Fitting a minibinder to a Borrelia protein

How does a small helical protein cover greasy side chains without stranding the charged and polar groups between them? That is the problem posed by this site on a cytosolic protein from Borrelia, where aromatic rings and isoleucines lie among acids, bases and hydroxyls.

The target, possibly one domain of the full protein: MDIKINNNFDLIFNNDLNIIDGVEEQKQRLFIFLKTLKGSISYAPQWGLDYLYLLKVCKLGKLNQIKTYFYNVINELQINLVGIKVEIKLKKLNITFYFPGDSLETVINT

The starting binder, 91 residues long: PSKEELLFELRHHVLAIYFVGILENPSKKHYAKEFGRELMKALNKLERGEISAEEAEKLFEKVKKLAEEKGLKTFAAGIEVMIELIRKYRQ

Predicted complex (target, then binder):
Amino acid sequence: MDIKINNNFDLIFNNDLNIIDGVEEQKQRLFIFLKTLKGSISYAPQWGLDYLYLLKVCKLGKLNQIKTYFYNVINELQINLVGIKVEIKLKKLNITFYFPGDSLETVINT
Amino acid sequence: PSKEELLFELRHHVLAIYFVGILENPSKKHYAKEFGRELMKALNKLERGEISAEEAEKLFEKVKKLAEEKGLKTFAAGIEVMIELIRKYRQ
């Protein structure tokens, strides 16, 4: 799995946990979730991207189920989105998360 | 693992325990933020060579005990994973 979100992990946080509330905190929360494979965190096994599910539904071309999955994720993360755009091209899942006045783009290899 | 790989994993865990912690214990968000800041400061010092891996481990143990005292169980469990990682690196 190769998730590419904004440069590297350290640059997003700039090594400072003094996180601005609102959209920036929500983007950071979503980014970390997307970089975590569900089940890989022993102290929080429910935390993380259900990559196997996404591979399955992407293979079947079910874009609405992918959107539904991420809307459920966003609800669990207590994030307020304007919308989600999903595209599948050449075994890559391209997702754009639209925040109020901002966006987060990610690519998941399937 | 290289020092860079260790630091990446440790920072990932600091962020994970912070965000999981605030969702599970919203009333204790200020403690989670304070402890996460202390852990990140230690990682920055480790990266710059200002403290050793052994010194960073001792700082992790101190923050873990504080998190336990404040009832932040998930946070403390995540710090234990960080301690295990840095111990493996030192071997």

Helix 1 of the binder supplies most of the starting interface. Its His12 and His13 hydrogen-bond to target Thr36 and Tyr43, respectively, while its Leu15, Phe19 and Val20 cover a patch that includes target Ile32 and Trp47. All structures here are computed, and every verdict on binding is a prediction from a modeled interface, not a measurement. Each step alters the parent sequence, meaning the best design so far.

What does A16W/K29Y/M40H do? Binder Ala16 grazes target Ile32 and Tyr43, while on helix 2, Lys29 pairs with target Asp21 and Met40 has no steady partner. Predicted binding is about the same, so the parent sequence stays. Trp16 meets target Ile41 and takes over His12's hydrogen bond to target Thr36, His40 reaches target Phe13, and the salt bridge disappears. Gains and losses may cancel.

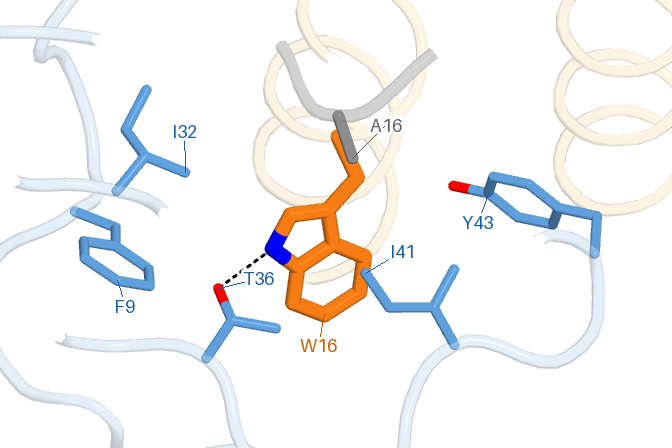
A16W near target Ile32, Thr36, Ile41 and Tyr43, with the old side chain gray, the new one orange and target residues blue. These views use one predicted model apiece and draw its polar contacts as dashes; the text goes by what most predictions agree on, which may be fewer bonds.

How does R11L/I17K/K29I fare? Binder Arg11 has no steady contact, Ile17 rests against target Tyr43, and Lys29 pairs with target Asp21. The calculation strongly disfavors this variant and cannot place it reliably. A charge in a hydrophobic contact could be responsible, but the substitutions cannot be separated.

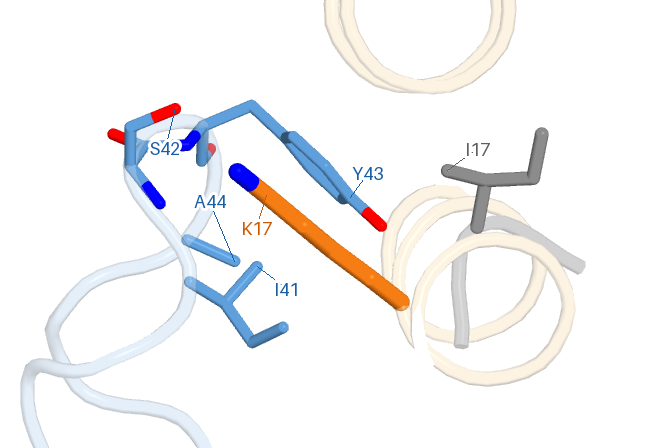
I17K, overlaid on the parent pose, near target Ile41 and Tyr43.

What about E24R/R37G/L43K? Binder Glu24 on helix 1 brushes target Gln46; on helix 2, Arg37 brushes target Leu17 and Leu43 has no steady partner. The variant comes out ahead in the prediction and becomes the parent sequence. Arg24 hydrogen-bonds to the backbone of target Tyr43, while binder Tyr18 and Lys33 gain polar links to target Glu25 and Asp21. These may explain the gain, though no single substitution can claim it.

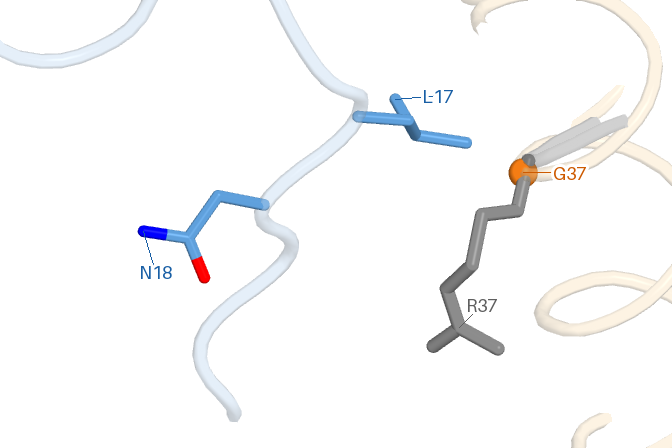
R37G beside target Leu17 and Asn18.

What follows from R11K/H13M/G78V? Binder Arg11 now lies against target Phe13, His13 hydrogen-bonds to target Tyr43, and Gly78 on helix 4 skims that same ring. Binding is predicted to be much weaker, with no trustworthy pose. Methionine cannot reproduce histidine's hydrogen bond, and valine may crowd the tyrosine.

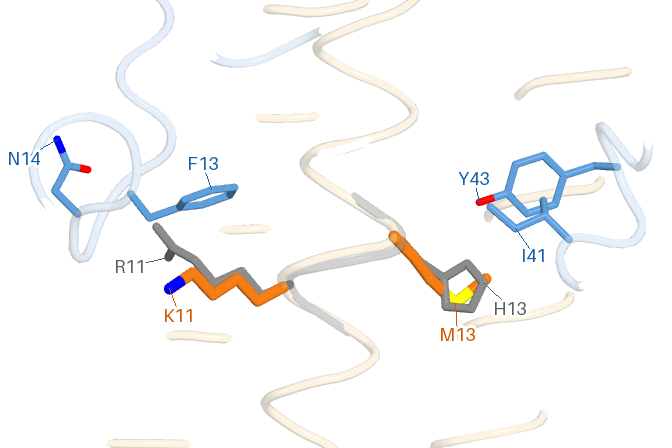
H13M and R11K, overlaid on the parent pose, near target Phe13 and Tyr43.

Where does R11E/M40F/N44R land? Binder Arg11 touches target Phe13, Met40 covers target Asp16 and Leu17, and Asn44 on helix 2 hydrogen-bonds to that aspartate. This step underperforms in silico. The binder shifts, Phe40 meets target Phe13, and neither Glu11 nor Arg44 finds a steady partner. Binder Tyr18 also loses its bond to target Glu25, so lost polar contacts may outweigh the new packing.

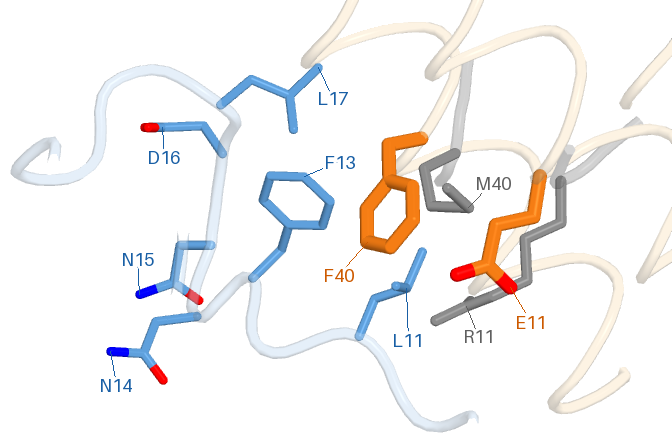
M40F and R11E near target Phe13, Asp16 and Leu17.

How does the site respond to R11I/L15M/L23Y? Along helix 1, Arg11 contacts target Phe13, Leu15 contacts target Phe13 and Ile32, and Leu23 meets target Trp47, Leu77 and Gln78. The variant falls far behind in the prediction. No dependable pose emerges, so poorer fit at the two leucine positions is only a guess.

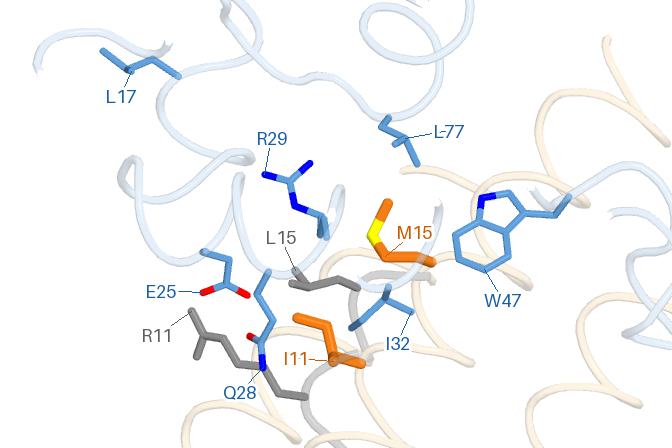
L15M and R11I, shown with target Leu17, Ile32 and Trp47.

What happens with R11I/R24E/G37K? Binder Arg11 leans on target Phe13, Arg24 bonds to the backbone of target Tyr43, and Gly37 just reaches target Leu17. The combination is predicted to diminish binding sharply, and its placement is uncertain. It shares R11I with the previous step, which casts suspicion on that substitution without isolating it.

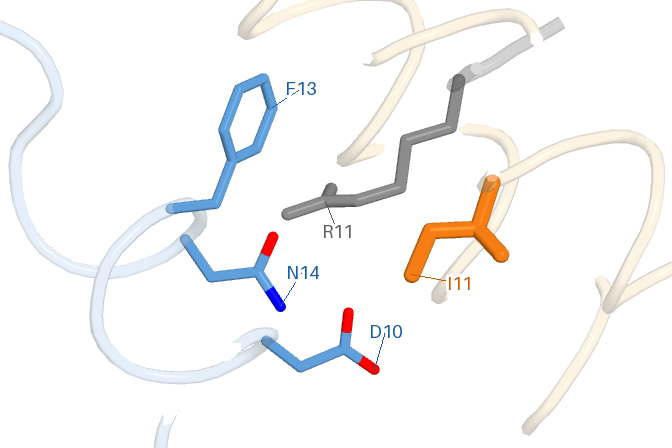
R11I near target Asp10, Phe13 and Asn14.

What does I17A do alone? Binder Ile17, on helix 1, sits against target Tyr43. The variant is predicted to bind far more tightly and becomes the parent sequence. Ala17 still touches the tyrosine, and binder His13 now reaches target Ile41, although binder Phe19 and Leu23 lose target Trp47. A methyl group probably lets the helix settle where branched isoleucine holds it off.

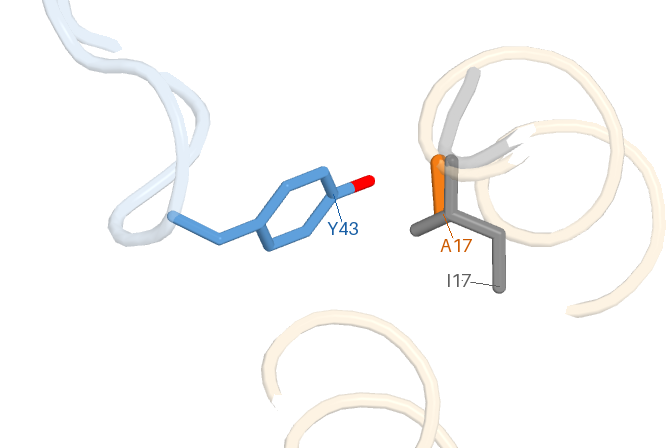
I17A beside target Tyr43, with the old binder overlaid on the new pose.

And A16Y, next door? Binder Ala16 lightly touches target Ile32, Ile41, Tyr43 and Trp47. This substitution is heavily disfavored by the calculation. Tyr16 packs against the first three and hydrogen-bonds to target Thr36, but binder His12 loses target Lys35 and Thr36. Displacing the histidine may be costly, though tryptophan does something similar in the first step without a net penalty, so the surrounding sequence probably matters.

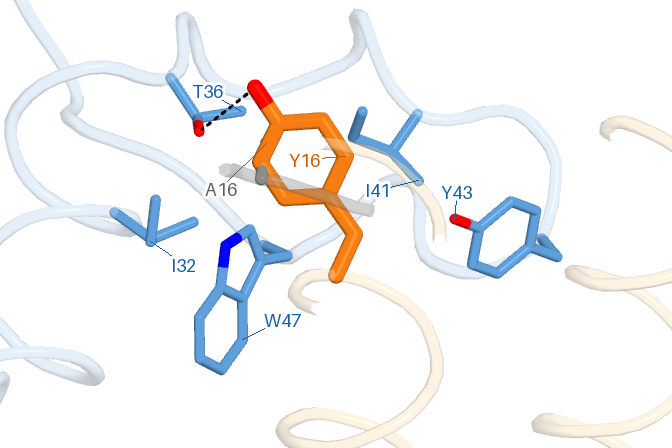
A16Y among target Ile32, Thr36, Ile41, Tyr43 and Trp47.

What is the effect of G78Y? Binder Gly78 on helix 4 makes only glancing contact with target Tyr43. The variant badly underperforms in silico and has no reliable pose. Glycine's lack of a side chain may leave room that the target's ring, or the binder's own fold, needs.

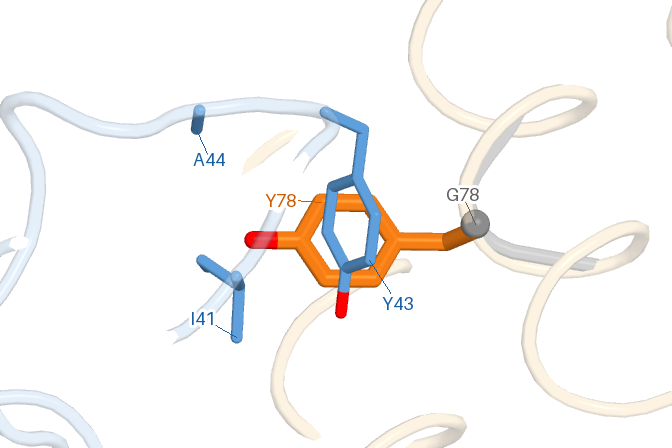
G78Y, overlaid on the parent pose, near target Ile41, Tyr43 and Ala44.

How does R11K/L15F/K29L compare? Binder Arg11 now forms a salt bridge with target Asp10, Leu15 touches target Ile32, and Lys29 pairs with target Asp21 and Glu25. It comes out behind in the prediction. Phe15 spreads over target Phe13, Ile19 and Ile32, but those salt bridges vanish, along with binder Tyr18's bond to target Glu25. Extra hydrophobic contact apparently fails to repay the abandoned acids.

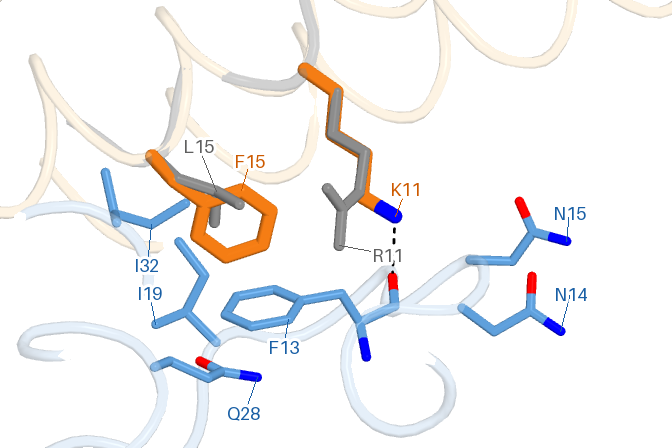
L15F and R11K near target Phe13, Ile19 and Ile32, with the old binder overlaid on the new pose.

What comes of A16L? Binder Ala16 sits just within reach of target Ile32, Ile41, Tyr43 and Trp47. The leucine variant is predicted to bind more weakly. Leu16 presses on all of them and on target Thr36, while binder His13 loses target Ile41. The added bulk may keep its neighbors from seating well.

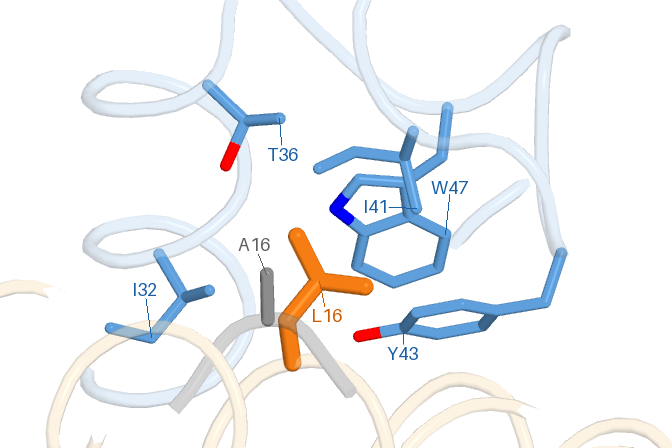
A16L among target Ile32, Thr36, Ile41, Tyr43 and Trp47.

Where does G21Q/I22S/R24E lead? Late in helix 1, Gly21 has no steady contact, Ile22 grazes target Glu25, and Arg24 now only brushes target Tyr43. The variant outperforms the parent sequence in silico and replaces it. None of the new residues holds the target, yet binder Tyr18 gains packing against target Glu25, Phe19 regains target Trp47, and Lys33 bonds to the backbone of target Asn15. The benefit seems indirect, and its source is unresolved.

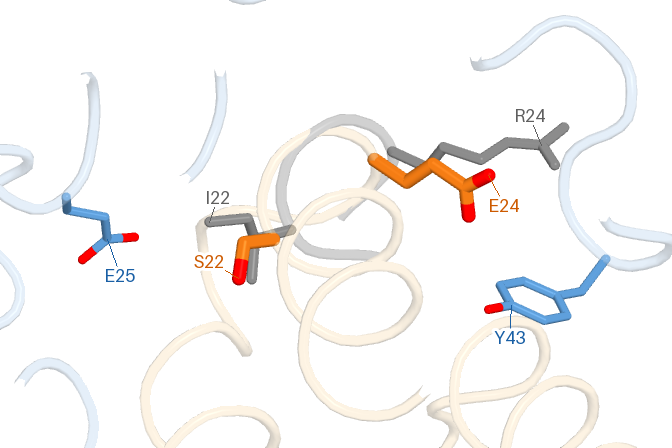
R24E and I22S with target Glu25 and Tyr43.

What does A16K/A17F/M40A change? Binder Ala16 skims target Ile32, Ile41 and Tyr43, Ala17 rests on that tyrosine, and Met40 touches target Phe13. Predicted binding drops steeply. In a shifted pose, Lys16 meets target Thr36 and Ile41, the backbone of Phe17 bonds to target Tyr43, and Ala40 retains target Phe13. Binder His12 and His13 both lose their hydrogen bonds, plausibly because larger neighbors push them away.

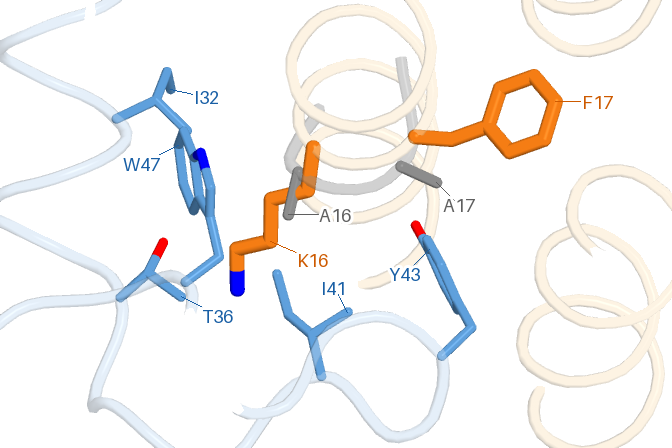
A16K and A17F near target Thr36, Ile41 and Tyr43.

How about V14I/A17Y/K29R? Binder Val14 contacts target Phe13, Ala17 contacts target Tyr43, and Lys29 pairs with target Glu25. The calculation strongly disfavors the trio. Ile14 only grazes target Leu17, Tyr17 lies on target Ile41, and Arg29 switches to target Asp21. Binder His13 loses both target Ile41 and Tyr43, suggesting that the new ring takes its space.

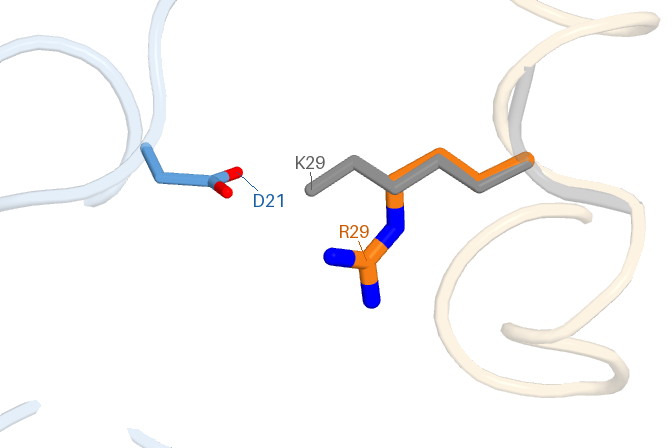
K29R beside target Asp21, with the old binder overlaid on the new pose.

What happens with Y18R? Binder Tyr18 on helix 1 packs against target Ile12, Phe13 and Glu25 and hydrogen-bonds to the glutamate. The substitution is predicted to diminish binding. Arg18 forms a salt bridge with target Glu25 and engages target Leu17, but the pose moves and binder Arg11 loses target Asp10. Tyrosine likely suits this mixed patch because it offers both a ring and a hydroxyl.

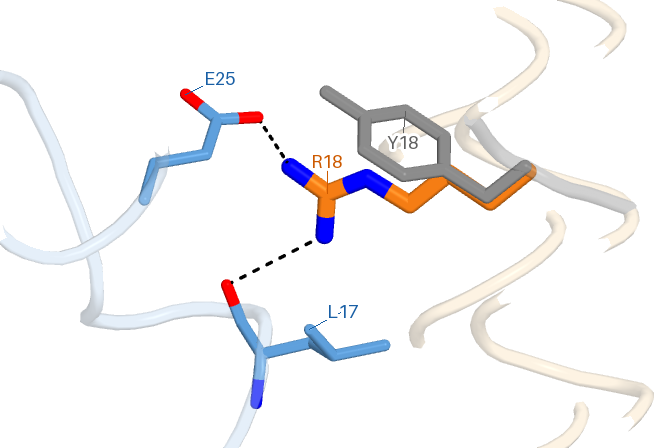
Y18R near target Leu17 and Glu25, with the old binder overlaid on the new pose.

How does L15R/G37V/T74I turn out? Binder Leu15 nestles against target Ile12, Phe13 and Ile32, Gly37 skims target Phe13, and Thr74 on helix 4 skims target Tyr43. The prediction puts it behind. As the binder shifts, Arg15 keeps only target Ile32, Val37 meets target Asn18, and Ile74 stays marginal. Charge in a greasy patch is a plausible cause, though not an isolated one.

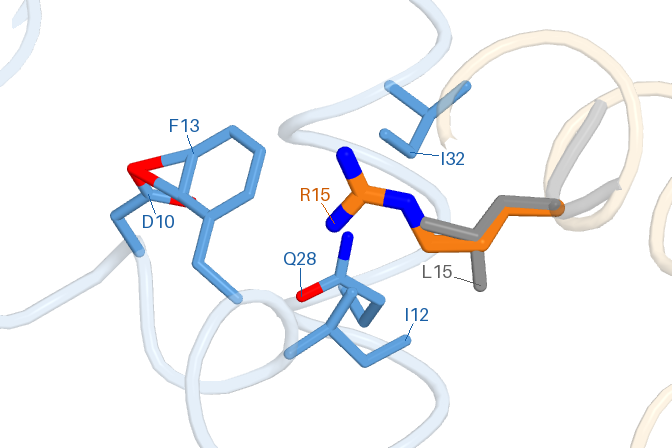
L15R near target Ile12, Phe13 and Ile32, with the old binder overlaid on the new pose.

What about G37R/K73E/I79V? Binder Gly37 lightly touches target Phe13, while Lys73 and Ile79 on helix 4 have no steady target partners. The calculation finds little difference, and the parent sequence is kept. Arg37 lies against target Phe13, Glu73 and Val79 remain unengaged, and binder Tyr18 loses target Ile12. These peripheral positions seem fairly tolerant.

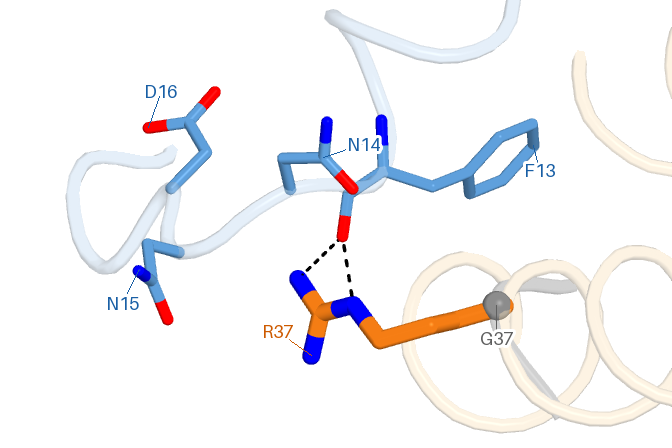
G37R near target Phe13, Asn14, Asn15 and Asp16.

What does A17L do? Binder Ala17 sits against target Tyr43. The variant is predicted to bind more weakly. Leu17 keeps that contact, but the pose shifts: binder Tyr18 and Phe19 gain target Ile19, while Arg11 loses its salt bridge to target Asp10 and Val14 leaves target Phe13. As with isoleucine, extra bulk here seems to disturb how the helix sits.

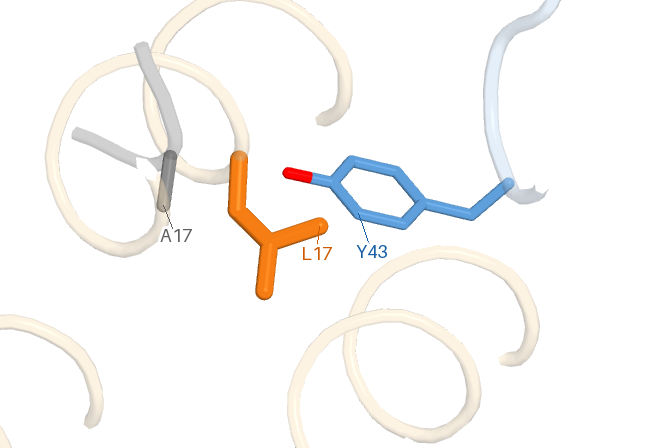
A17L beside target Tyr43.

The best design overall comes from the G21Q/I22S/R24E step and is predicted to bind far more tightly than the start, with a confidently modeled interface. It carries I17A/G21Q/I22S/R37G/L43K, position 24 having returned to glutamate.

Its sequence: PSKEELLFELRHHVLAAYFVQSLENPSKKHYAKEFGGELMKAKNKLERGEISAEEAEKLFEKVKKLAEEKGLKTFAAGIEVMIELIRKYRQ

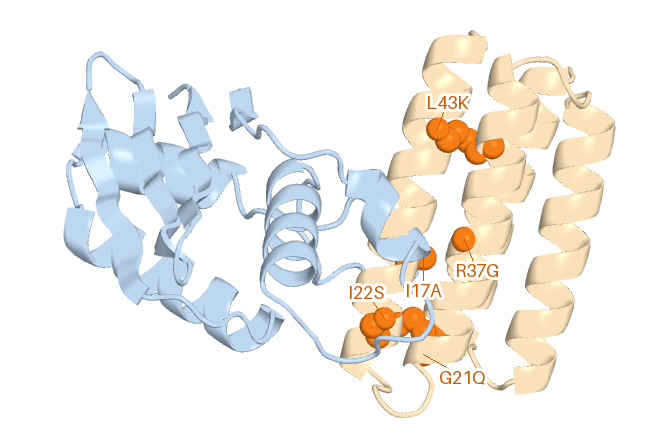
The final complex, with the target pale blue, the binder pale orange and side chains that differ from the start as orange spheres.

The predictions favor a closely seated helix 1 with small residues at its center. Alanine at binder position 17, facing target Tyr43, is the clearest preference, and nothing tried improves on Ala16 or on Gly78 in helix 4. That clearance appears to let binder His12 and His13 hydrogen-bond to target Thr36 and Tyr43.

Around this center, the favored design puts hydrophobic side chains on hydrophobic patches. Binder Val14, Leu15 and Met40 cover target Phe13, Phe19 and Val20 cover target Trp47, Leu23 meets target Leu77, and Val81 flanks target Tyr43, although none is tested alone. Binder Tyr18 serves both the greasy patch and target Glu25. Binder Arg11 and Lys29 supply positive charges for target Asp10 and Glu25, and Lys33 bonds to the target backbone. Every variant replacing Arg11 falls behind in the prediction, though always alongside other substitutions.

The calculations argue against bulk at binder positions 16, 17 and 78, against arginine at 18 and, less certainly, against charge at 15. They tend to favor keeping the existing hydrogen bonds and salt bridges over adding contact with a larger side chain.